# Lecture Notes: An Antibody Fv on a Helical Repeat Protein

The target was a pentatricopeptide repeat-containing protein from Pentapetalae, and the binder was an antibody Fv with one heavy-chain and one light-chain domain. Binding effects in these notes are inferred by computation, not observed in an experiment, and the structures are computed too. Numbering runs sequentially along each chain as shown.

Target sequence: MVDLLSRSGRLKTAYELLKLMPVEPHARAWGALLGACKLHCNIEIGELVASKLLEIEPQNAGNYVLLSNIYAAAERWLDISLVRNKMKERGVKKIPGRSWISSEG

Starting design: VH: EVQLVESGGGLVQPKGSLKLSCATSGFNFEYSDMHWVRQAPGKDLEWVARIRLELEDSATYYAASVKDRITISRDDSQSMLYLEMNSLRSEDTAMYYCVRSSKGVFSPSRIFWGQGTTLTVSS VL: EIQMTQTTSSLSASLGDRVTISCRASQDIRNKLNWYQQQPDGAVKLLIYYASYLASGVPSRFSGSGSGTDYSLTITNLEQEDIATYFCQQGYSNYWTFGGGTKLEIK

Predicted starting complex, target first:
């Protein structure tokens, strides 16, 4: 249900359903919703989802990349710098063989 | 342009009740946390209450000094914030400000204040 | 509850001066500290957020610094419009708290 709502762009409904779910694993569903927020350029829900997801998976570099891409689409350049600083602070390792800047195009 | 306009203040007798309103525009109210902050004449700013956005279950937080006498609420369809106050006391006399906050995941709150509305509790 | 202390309640300075206002938290607040300017008519605006970032439209002669429990607001080249009361506030907790304020007067 959550994956279908996320792909269809019903991001608010997907967020509400995720919050009502009683159990793990939330990370994959939150991750799918974050990807949908990037695809649909929804910064407001994207920030809420990213907050939950980074609490659950603080070492997953992909989540920081998605959040940075959402901020880039909204031209929120200071926020991108802070994401990078937080990754460094937390020791989050980049995906091997991929440049952070190159993956944004 | 961000606007926050408080109303509903006035003169009230002790043990009375009052409901303050804040009409907002120029921002995504449904994705914002909202606050009430007050300042008694010649005194410091005192945070009163916070209500979270609906997607965070509209969770409420109250200063200990006002707990159980005050209710913060929101109407997202009308972009309105409310503060209902009961069992009013002379120490509730103050200017009451409506305050909006929102933040990025790692970054700074965007905080905007209204102009305030005055509540006077007479003896 | 997190206590915020501004030990200086009032301050007199001359136009063009540099002043520094201190604020101390009762615990580490991880730079989640804001500074506000309150005009004599009661209007309040955000000056500094996250300890050191200028809010939109704030002149660069305002700056914030500090970390952990100790924070400062610095105003350089004081102007007449800077007559105001300055408050610090922690946003680390869901329960906000304010410092006692520092009233700035120009002699």
């Amino acid at each position: 249900m959550v994956d279908l709502l996320s792909r269809s762009g019903r991001l608010k409904t997907a967020y509400e359903l995720l919050k009502l779910m009683p159990v793990e694993p939330h990370a994959r569903a939150w991750g799918a919703l974050l990807g949908a927020c990037k695809l649909h350029c929804n910064i407001e829900i994207g920030e809420l989802v990213a907050s939950k997801l980074l609490e659950i998976e603080p070492q997953n570099a992909g989540n920081y990349v998605l959040l940075s891409n959402i901020y880039a689409a909204a031209e929120r350049w200071l926020d991108i710098s802070l994401v990078r600083n937080k990754m460094k602070e937390r020791g989050v390792k980049k995906i091997p063989g991929r440049s952070w800047i190159s993956s944004e195009g | 342009e961000v606007q926050l306009v408080e109303s509903g203040g006035g003169l009230v007798q002790p043990k009375g009740s009052l409901k303050l309103s804040c009409a907002t525009s120029g921002f995504n109210f449904e994705y914002s946390d909202m606050h009430w902050v007050r300042q008694a004449p010649g005194k410091d700013l005192e945070w009163v209450a916070r209500i979270r956005l609906e997607l965070e279950d509209s969770a409420t937080y109250y200063a200990a000094s006002v707990k159980d006498r005050i209710t913060i609420s929101r109407d997202d369809s009308q972009s309105m914030l409310y503060l209902e106050m009961n069992s009013l006391r002379s120490e509730d006399t103050a200017m009451y400000y409506c305050v909006r906050s929102s933040k990025g995941v790692f970054s700074p709150s965007r905080i905007f204040w209204g102009q305030g509305t005055t509540l006077t509790v007479s003896s | 509850e997190i206590q915020m202390t501004q030990t200086t309640s009032s301050l007199s300075a001359s136009l063009g001066d540099r002043v520094t206002i201190s604020c101390r938290a009762s615990q580490d607040i991880r730079n989640k500290l804001n500074w506000y300017q309150q005009q004599p008519d009661g209007a309040v605006k955000l000056l500094i957020y996250y300890a050191s970032y200028l809010a939109s439209g704030v002149p660069s002669r305002f700056s914030g610094s500090g970390s952990g429990t100790d924070y400062s607001l610095t105003i350089t080249n004081l102007e007449q419009e800077d007559i105001a009361t300055y408050f610090c506030q922690q946003g680390y907790s869901n329960y906000w708290t304010f410092g006692g304020g520092t009233k700035l007067e120009i002699k």

## The site and the starting contacts

The site was a run of helices with alternating character. Target Lys12 and Lys19 offered positive charge, Glu44 and Glu47 negative charge, and Leu48, Leu54, Leu67 and Leu82 a greasy surface. In the starting model, heavy-chain CDR-H1 and CDR-H2 covered the first two stretches, while CDR-H3 reached across the leucines towards Asp79 and Lys86. The light chain touched the far edge, near Leu82.

Each mutant below carried several edits to the best design so far, so its outcome belongs to the set.

## CDR-H1, CDR-H2 and the CDR-H3 loop

The first mutant combined heavy-chain tyrosine 31 to leucine, glycine 104 to glutamate and valine 105 to glycine. Tyr31 had packed against target Glu44 and Ile45. Gly104 had only skimmed Glu47, Tyr71, Arg76 and Asp79, while Val105 had packed on Glu47 and Leu67 and hydrogen-bonded to Tyr71 through its backbone. Predicted affinity was far lower, and the starting design stayed the best so far. The model found no reliable placement for the mutant, so its new contacts could not be read. One likely factor was the negative charge that Glu104 brought near the target's Glu47 and Asp79.

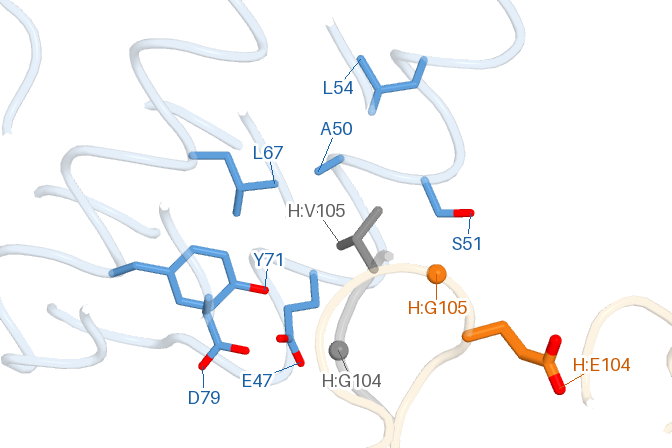
Close-up of heavy-chain valine 105 to glycine and glycine 104 to glutamate, with old side chains gray, new ones orange, and target residues including Glu47, Leu67, Tyr71 and Asp79 blue. Each close-up shows one of several predicted models, with close polar atoms joined by dashes; only those that persist from model to model count as bonds in the text.

The next mutant joined heavy-chain leucine 55 to isoleucine and phenylalanine 106 to glycine with light-chain tyrosine 53 to asparagine. Leu55 had nestled among target Lys12, Tyr15, Glu16 and Leu48, with a backbone hydrogen bond to Lys19. Phe106 had covered Leu54, Tyr64, Leu82, Val83 and Lys86, and light-chain Tyr53 had rested on Leu82. The set was predicted to diminish binding, so it was not carried forward. Again the pose was unreliable. Glycine has no side chain to replace the broad greasy contact of Phe106, which probably contributed.

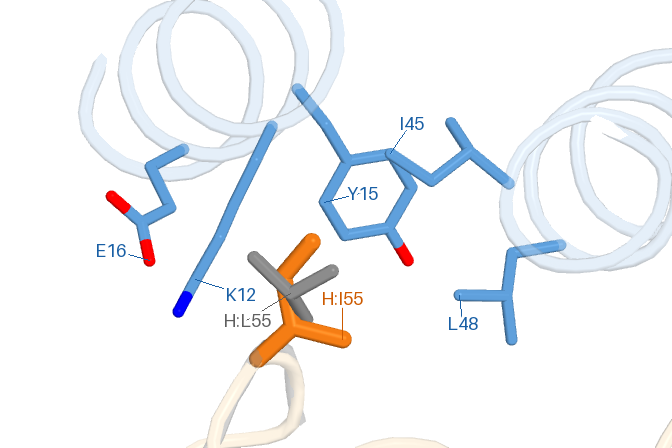
Close-up of heavy-chain leucine 55 to isoleucine, near target Lys12, Tyr15, Glu16 and Leu48.

Three heavy-chain edits followed: tyrosine 31 to phenylalanine, leucine 53 to proline and serine 107 to threonine. Tyr31 had packed on target Glu44 and Ile45, Leu53 on Leu48, and Ser107 had hydrogen-bonded to Asp79. The result was a large predicted loss, and the best design so far was unchanged. Without a dependable pose, the contacts could not say which edit did the damage.

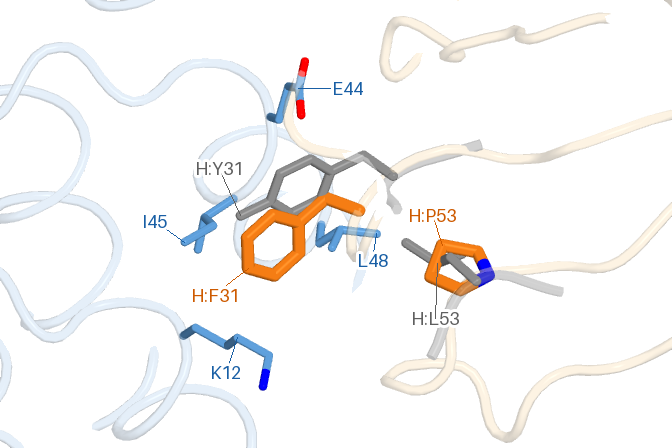
Close-up of heavy-chain tyrosine 31 to phenylalanine and leucine 53 to proline, near target Glu44, Ile45 and Leu48.

Another mutant repeated heavy-chain tyrosine 31 to phenylalanine and added glutamate 30 to tryptophan and serine 107 to arginine. Glu30 had formed a salt bridge with target Lys12; Tyr31 and Ser107 had made the contacts just described. This set, too, was predicted to bind far more weakly, and it was dropped. No trustworthy placement emerged. Tryptophan carries no negative charge to pair with Lys12, a plausible part of the loss.

## The light-chain edge at CDR-L2

Here heavy-chain lysine 103 to alanine was combined with light-chain tyrosine 50 to glutamine and tyrosine 53 to asparagine. Lys103 had come only marginally near target Glu47, Tyr50 had made no lasting contact, and Tyr53 had packed on Leu82. The mutant was predicted to boost binding and became the best design so far. Ala103 now lay at the margin of Leu48 and Gln50 near Lys86, while Asn53 held nothing steadily. Elsewhere, heavy-chain Val105 gave up Glu47 and Leu67 but gained a backbone hydrogen bond to Ser51. These mixed changes did not explain the gain. Light-chain asparagine 53 had also been in a losing set, a reminder that an edit's company matters.

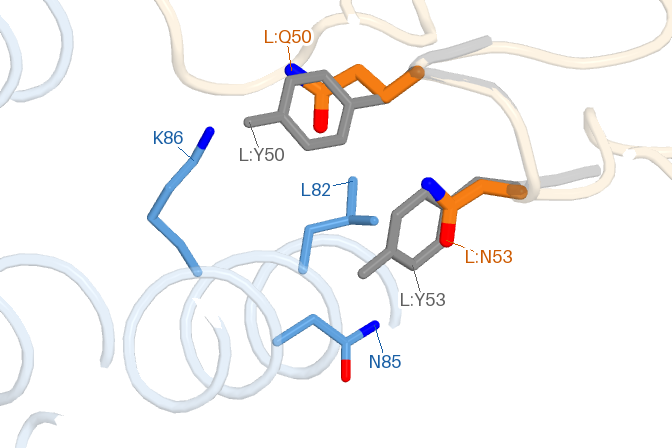
Close-up of light-chain tyrosine 53 to asparagine and tyrosine 50 to glutamine, near target Leu82, Asn85 and Lys86, with the old binder laid onto the new pose.

## Heavy-chain glutamate 56 and its lysines

The next set was all heavy-chain: glutamate 56 to aspartate, glycine 104 to serine and valine 105 to threonine. Glu56 had hydrogen-bonded to target Tyr15 and formed salt bridges with Lys19 and Lys52. Gly104 had sat loosely by Leu48 and Ser51, and Val105 had packed on Ser51 with its backbone hydrogen bond. Predicted affinity fell, and the edits were discarded. Asp56 kept Tyr15 and Lys19 but lost Lys52, perhaps because its side chain is shorter. Ser104 gained hydrogen bonds to Ser51 and the backbone of Glu47, yet these did not rescue the set; Thr105 was left with only a loose contact at Ser51.

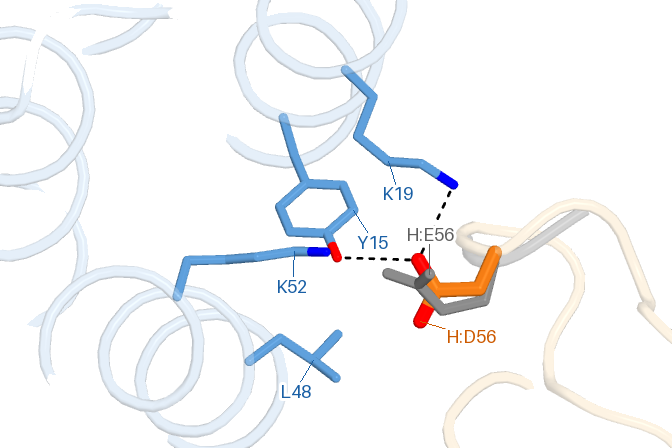
Close-up of heavy-chain glutamate 56 to aspartate, near target Tyr15, Lys19, Leu48 and Lys52.

Position 56 changed again, from glutamate to arginine, alongside light-chain tyrosine 49 to histidine and asparagine 53 to leucine. Glu56 had held target Tyr15, Lys19 and Lys52; light-chain Tyr49 had packed on Leu82, and Asn53 had no steady partner. Binding was predicted to be much weaker, so the best design so far stood. The model gave no clear pose. Arginine would have put positive charge beside two lysines, a likely source of repulsion.

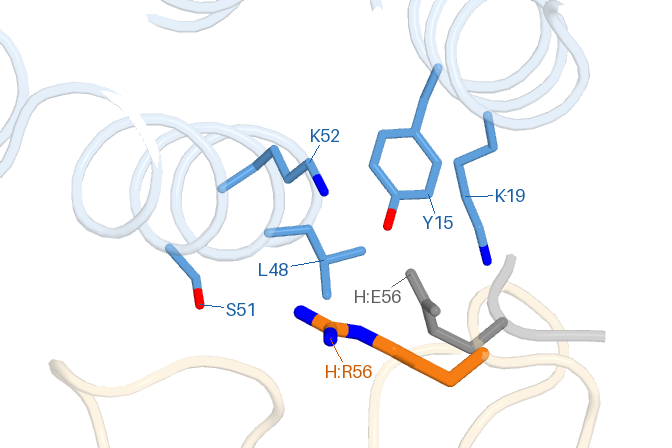
Close-up of heavy-chain glutamate 56 to arginine, near target Tyr15, Lys19, Ser51 and Lys52.

## The CDR-H3 tip at positions 104 and 105

This mutant paired heavy-chain leucine 53 to valine and valine 105 to proline with light-chain lysine 32 to glutamate. Leu53 had packed on target Leu48, Val105 had packed on Ser51 and hydrogen-bonded to it through its backbone, and light-chain Lys32 had faced the like charge of Lys86. A predicted gain followed, and all three edits were carried forward. Val53 kept Leu48, and Pro105 packed on Glu47, Ser51 and Leu54. Light-chain Glu32 formed salt bridges with Lys86 and Arg90, and this switch from like to opposite charge probably helped, though no mutant isolated it.

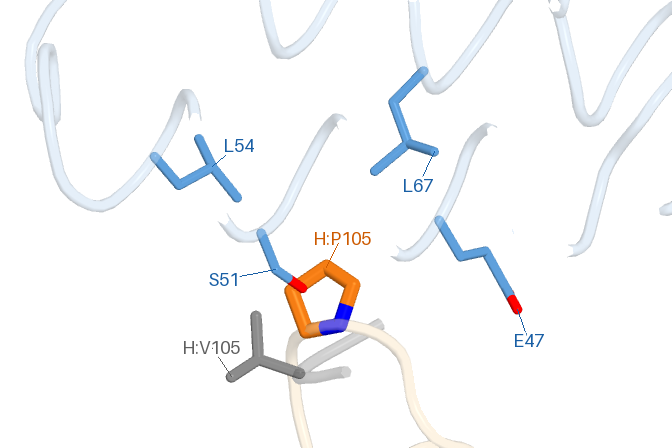
Close-up of heavy-chain valine 105 to proline, near target Glu47, Ser51, Leu54 and Leu67.

Heavy-chain glycine 104 to phenylalanine and arginine 110 to histidine then joined light-chain asparagine 31 to lysine. Gly104 had barely met target Glu47 and Ser51. Arg110 had bridged to Asp79 despite nearby Arg76, and light-chain Asn31 had packed on and hydrogen-bonded to Glu89. Predicted affinity was lower, and the mutant was set aside. Phe104 packed on Glu47, Ser51 and Leu67, but Pro105 lost all its packing, which suggests the bulky ring took its place. His110 lost the salt bridge, and light-chain Lys31 kept only packing on Glu89.

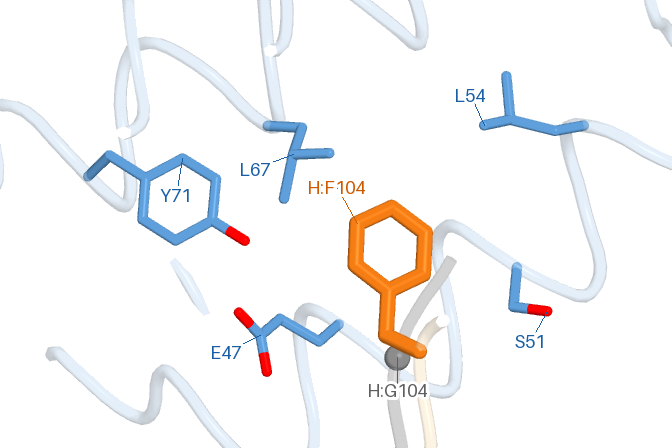
Close-up of heavy-chain glycine 104 to phenylalanine, near target Glu47, Ser51, Leu54 and Leu67.

## Polar contacts of CDR-H1, CDR-H2 and CDR-L1

Light-chain asparagine 31 to lysine returned, now with heavy-chain asparagine 28 to serine and aspartate 57 to glutamine. Asn28 had hydrogen-bonded to target Glu44, Asp57 had formed a salt bridge with Lys19, and light-chain Asn31 had held Glu89. The combination was predicted to diminish binding and was not kept. Light-chain Lys31 did form a salt bridge with Glu89, but Ser28 lost its hydrogen bond and Gln57 merely hovered by Lys19 and Leu20. Neutral glutamine could not replace the charge pairing with Lys19, a probable cost.

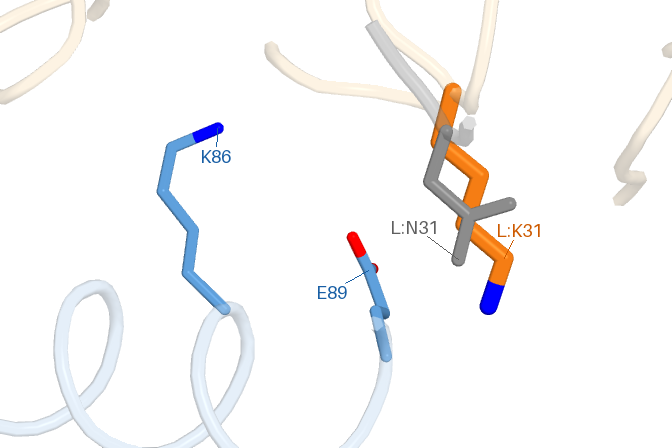
Close-up of light-chain asparagine 31 to lysine, near target Lys86 and Glu89.

Next came heavy-chain asparagine 28 to threonine, tyrosine 31 to leucine and glycine 104 to aspartate. Asn28 had hydrogen-bonded to target Glu44, Tyr31 had packed on Glu44 and Ile45, and Gly104 had lightly met Glu47 and Ser51. The predicted loss was large, leaving the best design so far in place. Leu31 retained both packing partners, while Thr28 lost the hydrogen bond. Asp104 hydrogen-bonded to Ser51 but also packed on Glu47, where two negative charges probably disfavored each other.

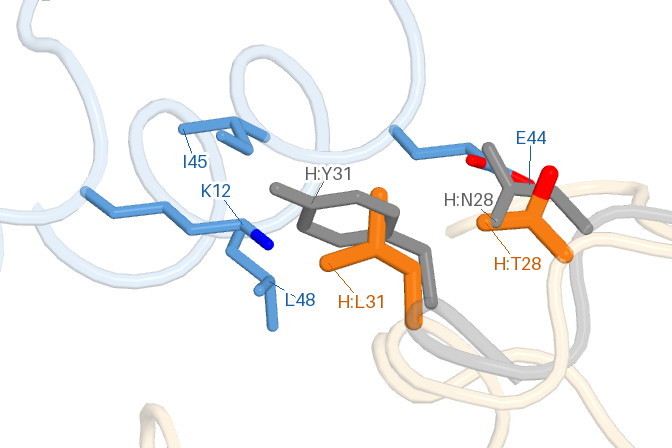
Close-up of heavy-chain tyrosine 31 to leucine and asparagine 28 to threonine, near target Lys12, Glu44, Ile45 and Leu48.

Heavy-chain aspartate 57 to isoleucine and glycine 104 to glutamine were then tried with light-chain tyrosine 49 to phenylalanine. Asp57 had paired with target Lys19, Gly104 had sat loosely by Glu47 and Ser51, and light-chain Tyr49 had grazed Leu78. Predicted affinity dropped sharply, and nothing was carried over. Gln104 hydrogen-bonded to Glu47 and light-chain Phe49 packed on Leu82, yet Pro105 lost Glu47 and Leu54. Ile57 still packed on Lys19, but a greasy side chain cannot answer its charge, which may explain part of the loss.

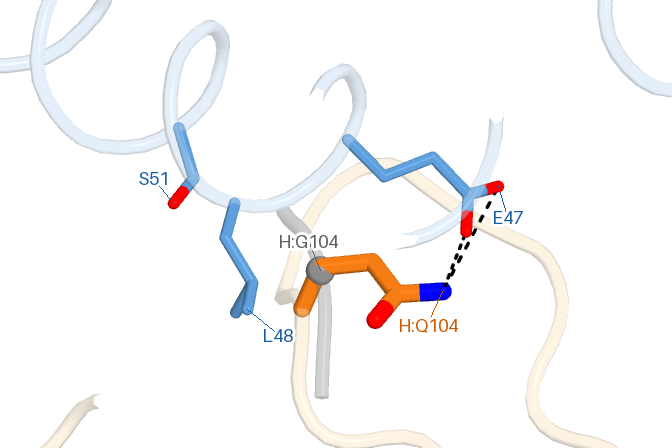
Close-up of heavy-chain glycine 104 to glutamine, near target Glu47, Leu48 and Ser51.

A further heavy-chain set held glutamate 54 to arginine, aspartate 57 to asparagine and proline 105 to glycine. Glu54 had been only loosely near target Lys12, Asp57 had paired with Lys19, and Pro105 had packed on Glu47, Ser51 and Leu54. The model predicted weaker binding, and the edits were rejected. Arg54 found no steady partner and Asn57 only skirted Lys19. Gly105 kept just a backbone hydrogen bond to Ser51; with no side chain, it could not restore the proline's packing, a likely contributor.

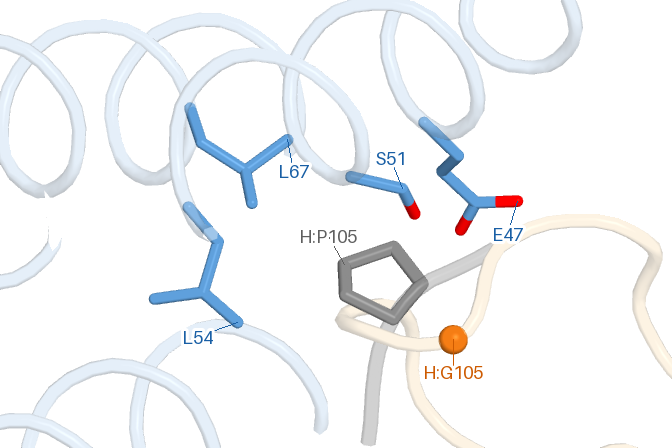
Close-up of heavy-chain proline 105 to glycine, near target Glu47, Ser51, Leu54 and Leu67.

## CDR-H2 and CDR-H3 over the middle helix

Heavy-chain glutamate 56 to alanine, proline 105 to isoleucine and arginine 110 to histidine made up the next mutant. Glu56 had hydrogen-bonded to target Tyr15 and bridged to Lys52, Pro105 had packed on Glu47, Ser51 and Leu54, and Arg110 had paired with Asp79. A large predicted loss ruled it out. The pose was too uncertain to read, but alanine can offer neither the charge nor the side-chain hydrogen bond of Glu56, a reasonable partial cause.

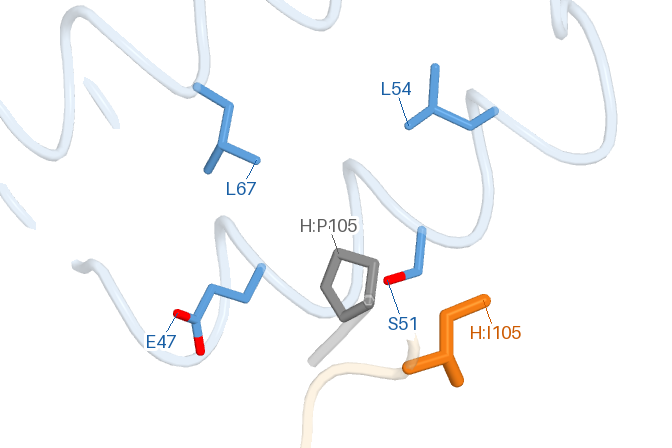
Close-up of heavy-chain proline 105 to isoleucine, near target Glu47, Ser51, Leu54 and Leu67.

Another heavy-chain trio was asparagine 28 to phenylalanine, aspartate 57 to serine and serine 102 to arginine. Asn28 had hydrogen-bonded to target Glu44, Asp57 had paired with Lys19, and Ser102 had brushed Glu47. Binding was predicted to be far weaker, so the best design so far remained. Phe28 packed on Glu44, and Arg102 bridged to Glu47 and Asp79, though close to the like charge of Arg76. Ser57, lacking a charge, only neared Lys19, which probably cost something that the new bridges did not repay.

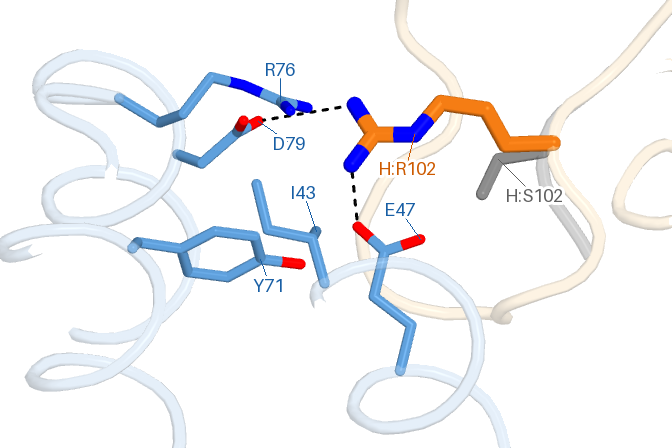
Close-up of heavy-chain serine 102 to arginine, near target Glu47, Tyr71, Arg76 and Asp79.

Arginine 52 to lysine, glutamate 56 to glycine and alanine 103 to leucine were then made together, all in the heavy chain. Arg52 had lightly met target Leu48, Glu56 had held Tyr15 and Lys52, and Ala103 had lain near Leu48 and Ser51. Predicted affinity was again much lower, and the set was abandoned. No firm placement was found. Glycine removed the acidic side chain facing Lys52, a likely share of the loss.

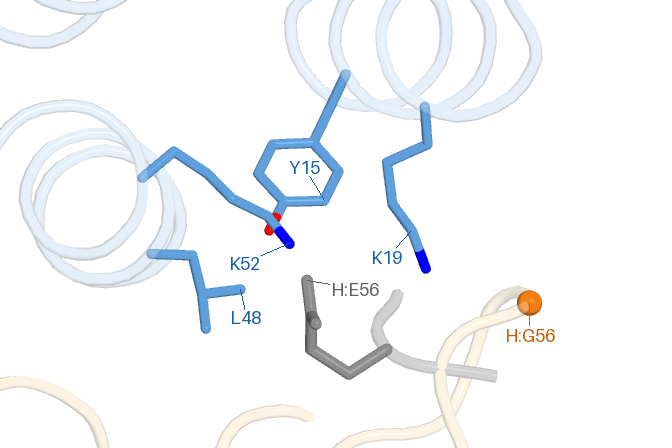
Close-up of heavy-chain glutamate 56 to glycine, near target Tyr15, Lys19, Leu48 and Lys52, with the mutant laid onto the earlier design's pose.

## The CDR-H3 base beside the light chain

This mutant trimmed three side chains: heavy-chain serine 102 to glycine and proline 108 to alanine, and light-chain tyrosine 49 to alanine. All three had made only slight contacts, with target Glu47, Leu82 and Leu78 respectively. The set was predicted to boost binding and became the best design so far. Gly102 and Ala108 touched nothing steadily, and light-chain Ala49 stayed marginal near Leu82. Around them, Pro105 gained Ala50, while Phe106 gained Leu67 and Leu82 but lost Tyr64 and Arg90. Smaller side chains may have let the loop resettle, but the contacts do not prove it.

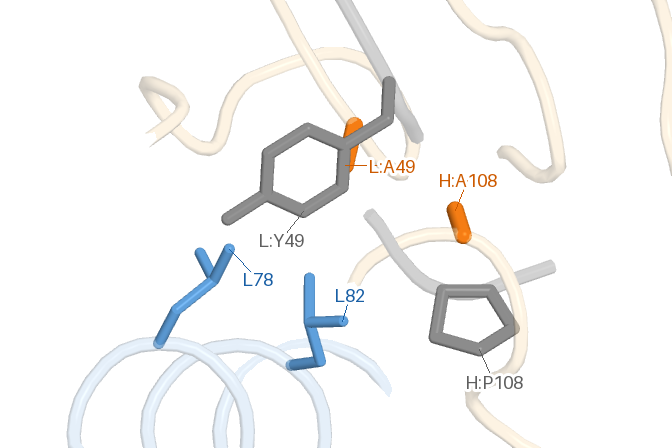
Close-up of light-chain tyrosine 49 to alanine and heavy-chain proline 108 to alanine, near target Leu78 and Leu82.

Heavy-chain serine 109 to tryptophan and arginine 110 to glutamate were combined with light-chain leucine 54 to isoleucine. Ser109 had packed on target Leu78 and hydrogen-bonded to Asp79. Arg110 had bridged to Glu47 and Asp79, and light-chain Leu54 had lightly met Leu78. Predicted affinity was far lower, so the edits were not adopted. Trp109 packed on Leu78 and Leu82 but lost the hydrogen bond, and neither Glu110 nor light-chain Ile54 held a steady contact. Reversing the charge at 110, opposite two target acids, was a likely cause.

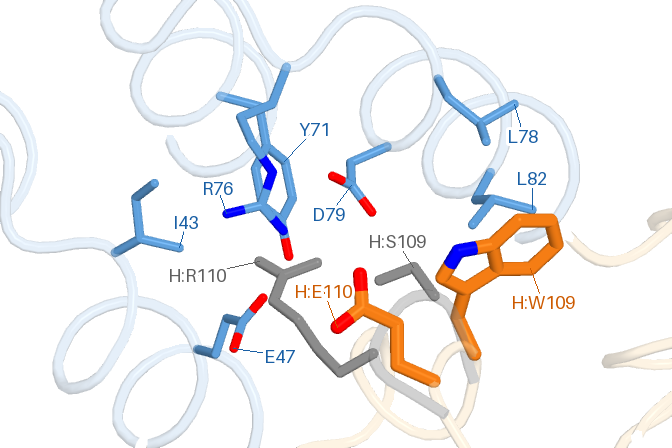
Close-up of heavy-chain serine 109 to tryptophan and arginine 110 to glutamate, near target Glu47, Arg76, Leu78, Asp79 and Leu82.

## The best design overall

The mutant with glycine 102, alanine 108 and light-chain alanine 49 finished as the best overall. It also carried heavy-chain Val53, Ala103 and Pro105, and light-chain Glu32, Gln50 and Asn53. Its predicted affinity was far higher than that of the starting design, and its modelled interface was well defined.

Best design: VH: EVQLVESGGGLVQPKGSLKLSCATSGFNFEYSDMHWVRQAPGKDLEWVARIRVELEDSATYYAASVKDRITISRDDSQSMLYLEMNSLRSEDTAMYYCVRSGAGPFSASRIFWGQGTTLTVSS VL: EIQMTQTTSSLSASLGDRVTISCRASQDIRNELNWYQQQPDGAVKLLIAQASNLASGVPSRFSGSGSGTDYSLTITNLEQEDIATYFCQQGYSNYWTFGGGTKLEIK

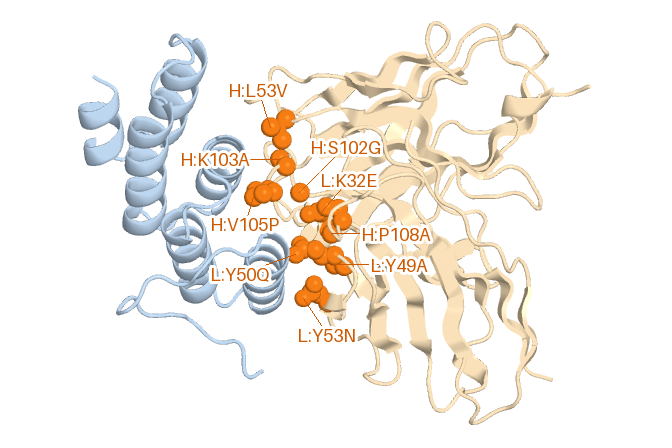
The whole final complex, with the target pale blue, the binder pale orange, and the side chains that differ from the start shown as orange spheres.

## What this target wants from a binder

The predictions favored acids facing the target's lysines. Heavy-chain Glu30 paired with Lys12, Asp57 with Lys19, and Glu56 with Lys19 and Lys52 while hydrogen-bonding to Tyr15. Every replacement tried at these positions sat in a losing set, including the shorter aspartate at 56. Light-chain Glu32, facing Lys86, arrived in a winning set.

Opposite the target's acids, the favored partners were heavy-chain Arg110, for Glu47 and Asp79, and Asn28, for Glu44. Histidine or glutamate at 110, and serine, threonine or phenylalanine at 28, appeared only in losing sets.

The greasy middle favored Leu55 and Phe106, with compact Pro105 beside them. Valine at 53 kept the contact with Leu48. Tyr31 was best left alone, although leucine there preserved its packing and still lost in company. Position 104 favored glycine: acidic, polar and bulky replacements all belonged to losing sets.

The predictions therefore advised against positive charge near Lys19 and Lys52, negative charge near Glu47, and bulk that displaces Pro105. They also cautioned against counting contacts, since several losing mutants gained new ones. Because edits always came in groups, these lessons are leanings, and single-edit tests would be needed to separate the causes.